Designing a minibinder against a Halobacteriovorax marinus peptidase domain protein

The target is a peptidase S24/S26A/S26B/S26C domain-containing protein from Halobacteriovorax marinus, or possibly one domain of it.

Target sequence: MNIQNNEIDLGMAKKLLSSKGEFEINILSNSMSPLFKKGDRLKIIEVKEDLKRYDIIVFLRDGKFVVHYIWRINGVSKKSFITRSLENPHEDELPVQKSEVLGILKDVQLSMSKKIYLSLRYGI

Starting minibinder, 84 residues: SAEEANQAFIQLLRDIIALLKILLAKVLVIVNKLRGELQKMIADGEEGTDDYKTTYREFDRWNRLAIRISVIIEIMEDEIAKRQ

This is the structural model for those sequences.
């Protein structure tokens, strides 16, 4: 039997999240500083509703979980997202497929004023 | 009280949204006019002319403004929904 490690990790993480309702992850970078920083432990929950601009999602990329916010939602299908971090002046290069999304942050979100600032700062 | 302050803030957001919707409507009139001019130029085989390029640039500027206003309205509407 030949199973890809990334598929097993995400699939198992999704099953755990579904059964437990939430679990904690350890933040490994400062890309969303000052909202959260390396070493923080954050709770994630299952995606239950359509994802929206500025939702902070946890997704799999290159064998690691990345925690960034949704900047644009692609197409009518809404199965693909362009993300950004807070520290990088450029959007993330590779779109995130909905199938790559583990969940969203439970207790951390961008403030209304931050969302407005980002919309004005970076445009649409 | 805390609930009174929350309701006052919600009402402030509603008032701002109402003004933004009026502004958005005015901007969309301009966007739709320019879109129509571009569509006519394409139909007339004028895509690639200086007039087309100038009109497209103007359309792009106004359309980007409309999108920014729309996004700000959505952000405020989401905040109201969260607070209710």
């Amino acid at each position: 039997m030949n199973i890809q490690n990334n598929e097993i990790d995400l699939g198992m993480a999704k099953k755990l999240l579904s059964s437990k309702g939430e679990f904690e992850i350890n933040i490994l970078s400062n890309s969303m500083s000052p909202l959260f920083k390396k070493g923080d432990r954050l709770k994630i929950i299952e995606v239950k509703e359509d994802l929206k601009r500025y939702d902070i999602i946890v997704f799999l990329r290159d064998g690691k979980f990345v925690v960034h916010y949704i900047w644009r939602i692609n197409g009518v299908s809404k199965k693909s997202f362009i993300t950004r971090s807070l520290e990088n002046p450029h959007e993330d290069e590779l779109p995130v497929q909905k199938s790559e999304v583990l969940g969203i942050l439970k207790d951390v979100q961008l403030s209304m004023s931050k969302k407005i600032y980002l919309s004005l700062r970076y445009g649409i | 009280s805390a609930e009174e302050a929350n309701q006052a803030f919600i009402q402030l957001l509603r008032d701002i949204i109402a003004l933004l919707k009026i502004l958005l409507a005015k901007v969309l009139v301009i966007v739709n006019k320019l879109r129509g001019e571009l569509q006519k130029m394409i139909a007339d085989g004028e895509e690639g002319t200086d007039d087309y390029k100038t009109t497209y640039r103007e359309f792009d500027r106004w359309n980007r403004l409309a999108i920014r206003i729309s996004v700000i309205i959505e952000i405020m509407e989401d905040e109201i929904a969260k607070r209710q």

The site on the target combines a largely nonpolar helical stretch (M112, K115, I116, S119, L120, G123) with strand residue Y54 and loop residues K52, R53, Q109 and I124. The starting binder meets it with I67, V71, I72, I75, D78 and E79 from helix 2, and L13 from helix 1.

Each trial mutates the incumbent, the best binder so far. All structures and outcomes here are computed rather than measured, and real binding may differ.

1. What happens with L13F in helix 1 and V71I, D78Q and K82R in helix 2?

Prediction: The variant is far inferior by the score, and the starting design stays. In that design, L13 rests on target M112, V71 lies against target R53 and I124, D78 forms a salt bridge with target K52, and K82 grazes target Q109. The variant cannot be placed reliably, so added bulk and the lost charge pair are only possible causes.

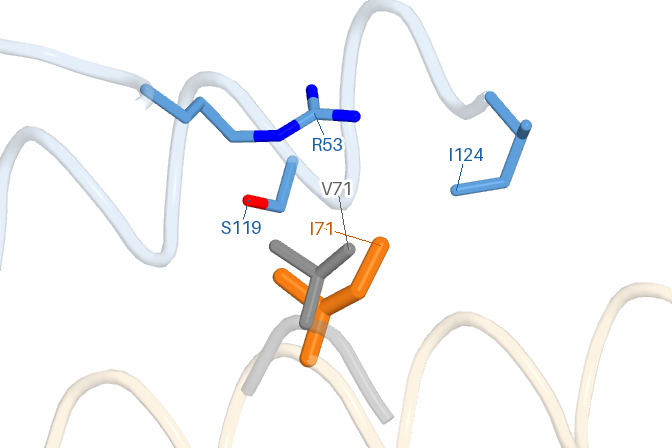
V71I is shown with the old side chain in gray, the new one in orange, and target R53, S119 and I124 in blue. Throughout, dashed lines are the polar contacts of just the one model drawn; a bond that most other predictions lack is treated as absent in the text.

2. How does the binder fare with L13K and D78E?

Prediction: It is expected to bind far worse, with no dependable pose, and is dropped. Glutamate keeps the negative charge that faces target K52, whereas lysine puts a charge where leucine meets nonpolar target M112. That makes L13K the likelier cause, though it is not tested alone.

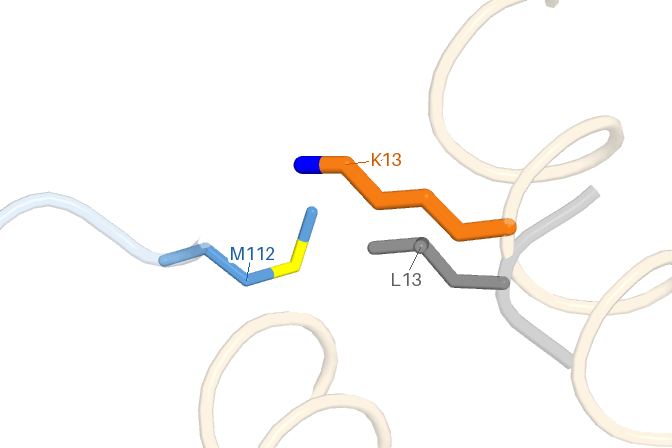
L13K is shown beside target M112.

3. What do R68V and V71D, both in helix 2, do together?

Prediction: The calculation strongly favors the pair, and both are carried forward. R68 only skims target S119, L120, G123 and I124, while V68 settles against them. V71 touches target R53 and I124, while D71 gives up the isoleucine and adds a salt bridge to the arginine. Binder F9 also gains contact with target M112. Each new side chain plausibly suits its surroundings, nonpolar against nonpolar and acid against base, but their contributions cannot be separated.

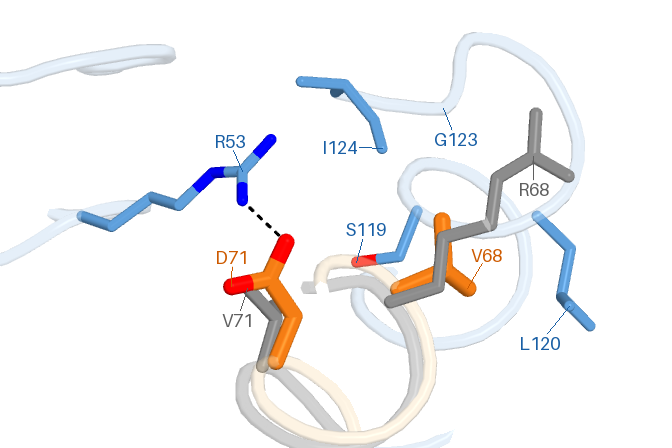
R68V and V71D are shown with target R53, S119, L120, G123 and I124.

4. What follows from D60R, L65I, E77R and D78E along helix 2?

Prediction: This variant is superior by the score and becomes the incumbent. Binder positions 60 and 77 have no lasting target contact before or after, and I65 loses the faint touch of L65 on target I124. E78 trades the salt bridge with target K52 for glancing contact with target K52 and K115. These changes do not explain the gain.

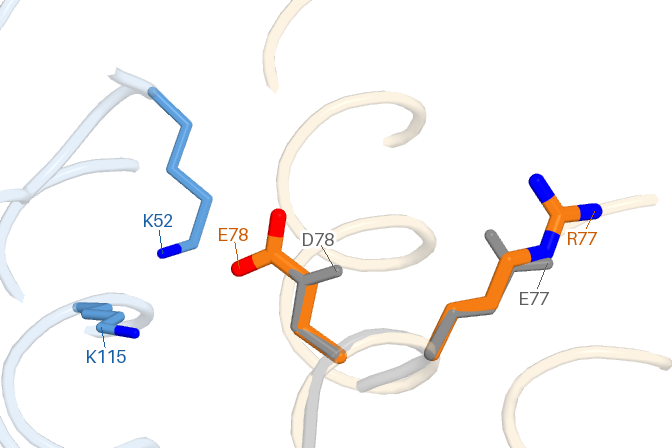
D78E and E77R are shown with target K52 and K115.

5. How do F9E, R64S, E78K and E79F compare with the incumbent?

Prediction: They are heavily disfavored by the calculation and are not kept. In the incumbent, F9 and E79 both lie against target M112, R64 brushes target G123 and I124, and E78 brushes target K52 and K115. The variant has no trustworthy placement. It may suffer from losing an aromatic ring beside the methionine, or from bringing a lysine near the target's lysines.

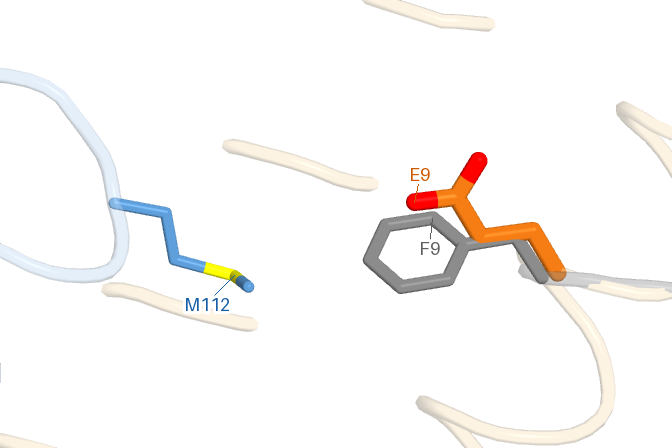
F9E is shown near target M112, with the variant laid onto the earlier design's pose.

6. What is the effect of R64Q with D71Y?

Prediction: Binding is predicted to be far worse, so the incumbent stands. Its D71 forms a salt bridge with target R53 and hydrogen bonds with target Y54 and S119. Y71 touches and hydrogen bonds to the arginine but loses the charge pairing and the other partners. Q64 gains a hydrogen bond to the backbone of target G123, while binder F9 leaves target M112. Losing the aspartate's network probably outweighs the new bonds.

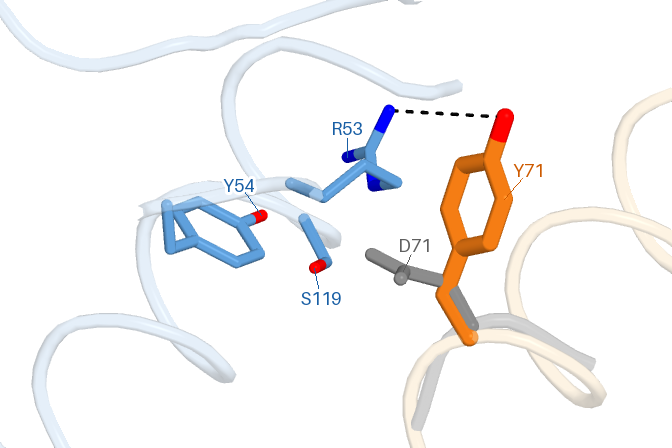
D71Y is shown with target R53, Y54 and S119.

7. Where do R64F and V68S leave the design?

Prediction: It ends up far inferior by the score, and neither mutation is kept. F64 sits more firmly on target G123 and I124 than arginine does, but S68 retains only a light touch on target L120 from the patch that valine covers. Binder D71 also loses its hydrogen bond to target Y54 and its packing against target R53. A small polar residue at 68 may therefore loosen the neighboring contacts too.

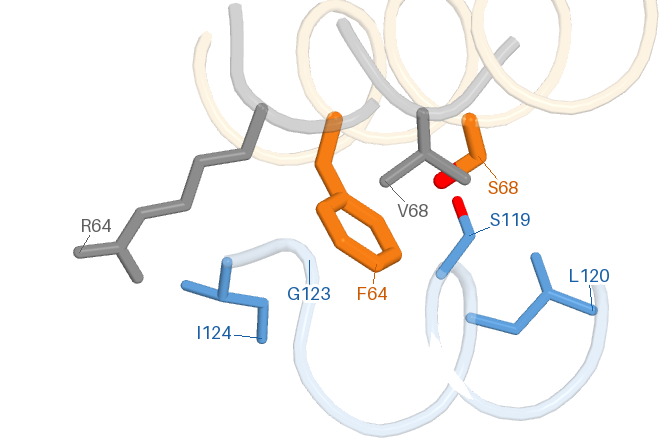
V68S and R64F are shown with target S119, L120, G123 and I124.

8. What comes of F9M in helix 1 and E79I in helix 2?

Prediction: The calculation disfavors them by a wide margin, leaving the incumbent in place. Both original residues contact target M112, and the variant finds no convincing pose. Since both replacements are nonpolar, hydrophobicity alone seems insufficient around this methionine, and shape may matter as well.

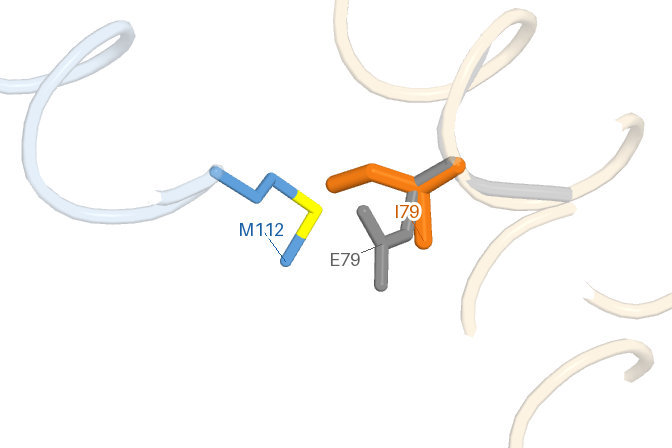
E79I is shown beside target M112, with the variant overlaid on the earlier design's pose.

9. How does the design respond to D71N and E78Y?

Prediction: It is predicted to bind far worse and is set aside. Its position on the target is uncertain, so new contacts cannot be read. Asparagine is close to aspartate in size but cannot form a salt bridge with target R53, which suggests that the charge matters. However, E78Y also removes an acid, near target K52 and K115.

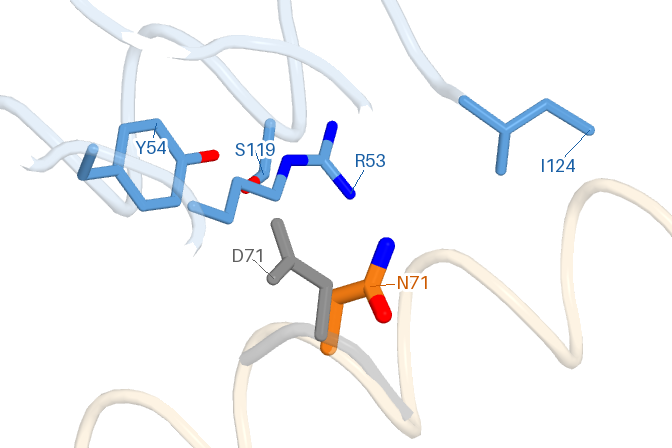
D71N is shown with target R53, Y54, S119 and I124.

10. What if F9L, L13E, D71E and K82Y are combined?

Prediction: By the score, the combination is far inferior, and it is discarded. The incumbent's F9 and L13 both lean on target M112, and its K82 hydrogen bonds to target Q109, although close to the like charge of target K115. E71 keeps its charge but may be too long for the aspartate's network with target R53, Y54 and S119. Without a reliable pose, no single cause stands out.

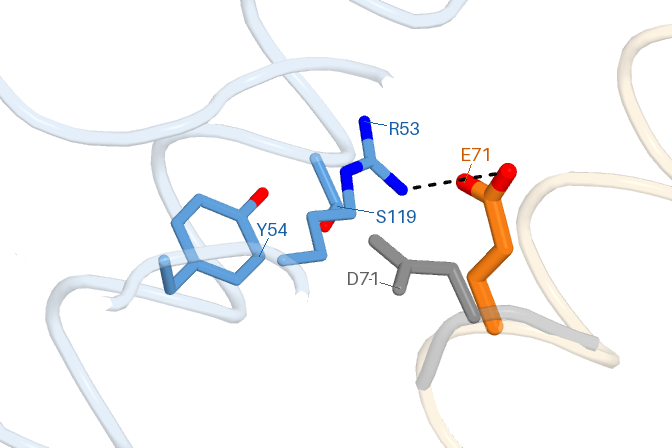
D71E is shown with target R53, Y54 and S119.

11. What do L13V and I75R bring?

Prediction: Modelled binding is far worse, and the incumbent remains. Binder I75 nestles among target Y54, M112, K115 and I116, and L13 also meets that methionine. No clear arrangement emerges for the variant. Arginine would put a long, positive side chain into a largely nonpolar spot beside a lysine, and the shorter valine may not reach its partner.

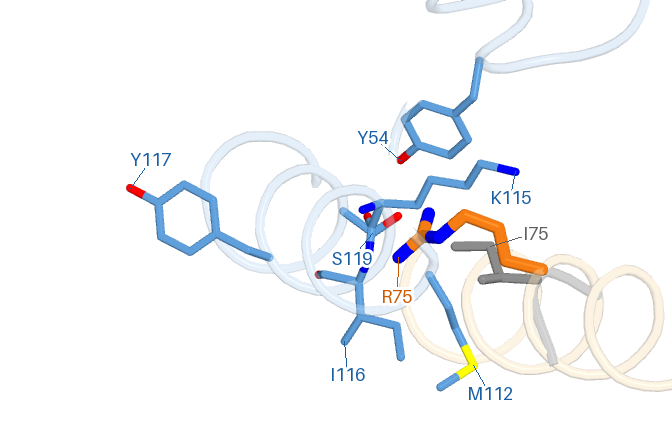
I75R is shown on the earlier design's pose, with target Y54, M112, K115 and I116.

12. How does I72Y perform alongside E78A?

Prediction: The pair is strongly disfavored by the calculation and is left behind. Binder I72 fits against target I116 and L120, while E78 only grazes target K52 and K115. The variant's pose is unresolved, but a bulky tyrosine with a polar tip may fit that aliphatic surface poorly. Losing the acid could also contribute.

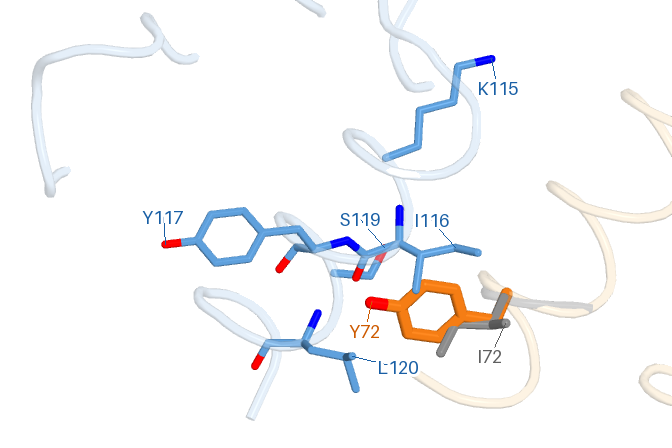
I72Y is shown on the earlier design's pose, with target K115, I116, Y117, S119 and L120.

13. What results from L13K, V68S, I75K and E78T?

Prediction: The variant is far inferior by the score, and nothing carries forward. In the incumbent, L13, V68 and I75 cover nonpolar surface from target M112 to I124, and E78 lies near the target's lysines. Making those hydrophobic positions charged or polar probably removes much of the packing, although the variant has no credible pose to inspect.

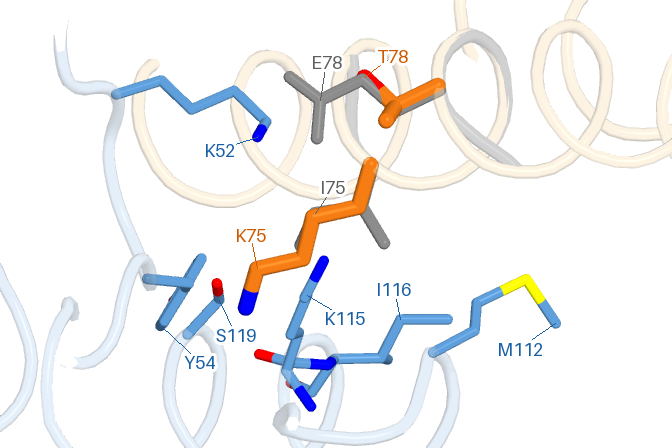
I75K and E78T are shown on the earlier design's pose, with target K52, Y54, M112, K115 and I116.

14. What about I72F together with M76R?

Prediction: This design is expected to bind far worse, so the incumbent holds. Binder I72 contacts target I116 and L120, and M76 lightly touches target M112 and I116. The variant is not placed with any certainty. Both aromatic substitutions at 72 accompany large losses, hinting at limited room, but neither is isolated, and here arginine adds a charge beside nonpolar residues.

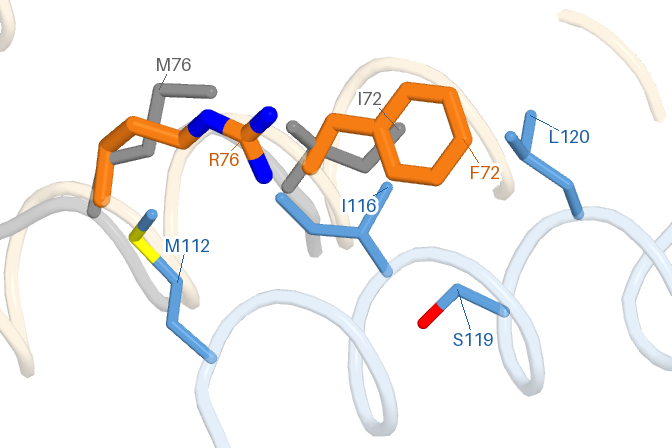
I72F and M76R are shown on the earlier design's pose, with target M112, I116, S119 and L120.

15. How do K26Q and E37K in helix 1 work with V68R and D71L in helix 2?

Prediction: The calculation sharply disfavors the set, which is not adopted. Binder positions 26 and 37 make no stable target contact in either form. R68 keeps only target L120 from valine's patch, and L71 loses the aspartate's polar network, merely brushing target S119. Binder F9 also parts from target M112. The likely cause is the return to the starting chemistry at 68 and 71, mirroring trial 3.

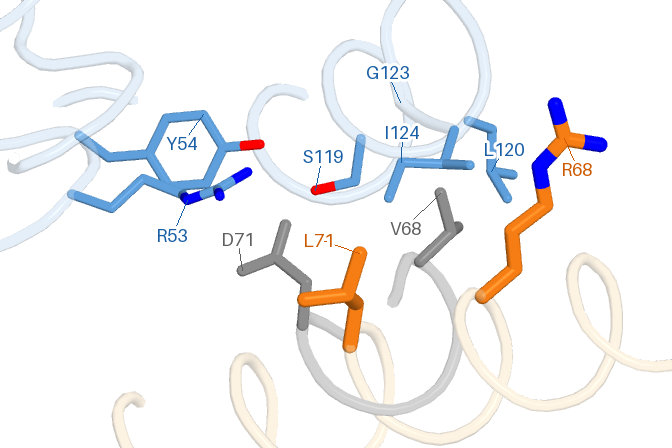
V68R and D71L are shown with target R53, Y54, S119, L120, G123 and I124.

16. What happens with E79I and K82H, near the end of helix 2?

Prediction: Predicted binding is far worse, and both mutations are dropped. The incumbent's E79 lies on target M112, and its K82 hydrogen bonds to target Q109. Histidine might ease repulsion from target K115, yet the variant has no dependable pose. E79I also appears in trial 8, which casts suspicion on it without isolating it.

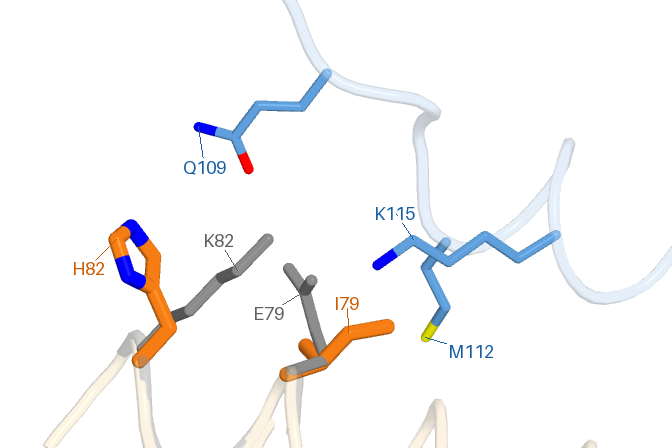
E79I and K82H are shown on the earlier design's pose, with target Q109, M112 and K115.

17. What is the effect of L19A in helix 1 and I67D in helix 2?

Prediction: The variant is superior by the score and becomes the incumbent. Neither position holds a persistent target contact before or after, as I67 has already lost its starting contact with target I124. The contacts at these positions do not account for the improvement.

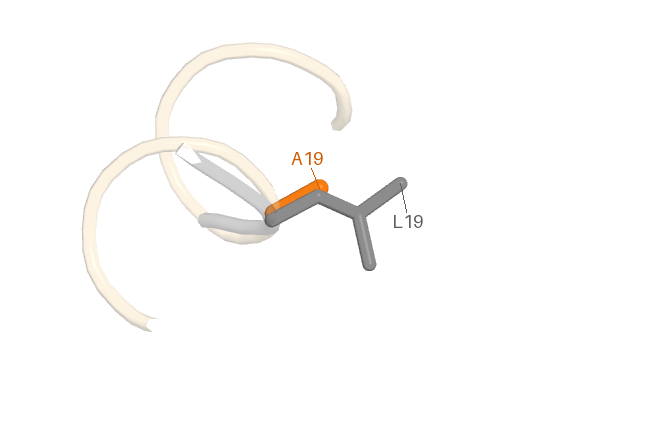
L19A is shown with no target residue close enough to be drawn.

The best design overall comes from trial 17 and carries L19A, D60R, L65I, I67D, R68V, V71D, E77R and D78E. It is predicted to bind far better than the start, and its interface is modelled with confidence.

Final sequence: SAEEANQAFIQLLRDIIAALKILLAKVLVIVNKLRGELQKMIADGEEGTDDYKTTYREFRRWNRIADVISDIIEIMREEIAKRQ

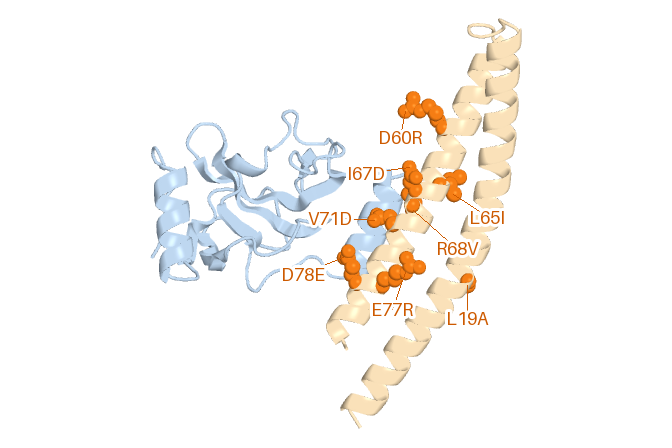
The whole final complex is shown with the target in pale blue, the binder in pale orange, and side chains that differ from the start as orange spheres.

What does this target want from a binder?

The predictions favor a helix with a strip of branched, nonpolar side chains: V68 against target S119, L120, G123 and I124, I72 against target I116 and L120, and I75 among target Y54, M112, K115 and I116. Beside this strip they favor aspartate at binder position 71, pairing with target R53 and hydrogen bonding to target Y54 and S119. The best design also keeps L13 and E79 on target M112, E78 against target K52, and K82 hydrogen bonded to target Q109.

The calculation disfavors variants with charged residues at binder positions 13 or 75, serine or arginine at 68, aromatic rings at 72, isoleucine or phenylalanine at 79, or any tested replacement of D71. Every trial changes more than one residue, so these preferences are inferred from combinations.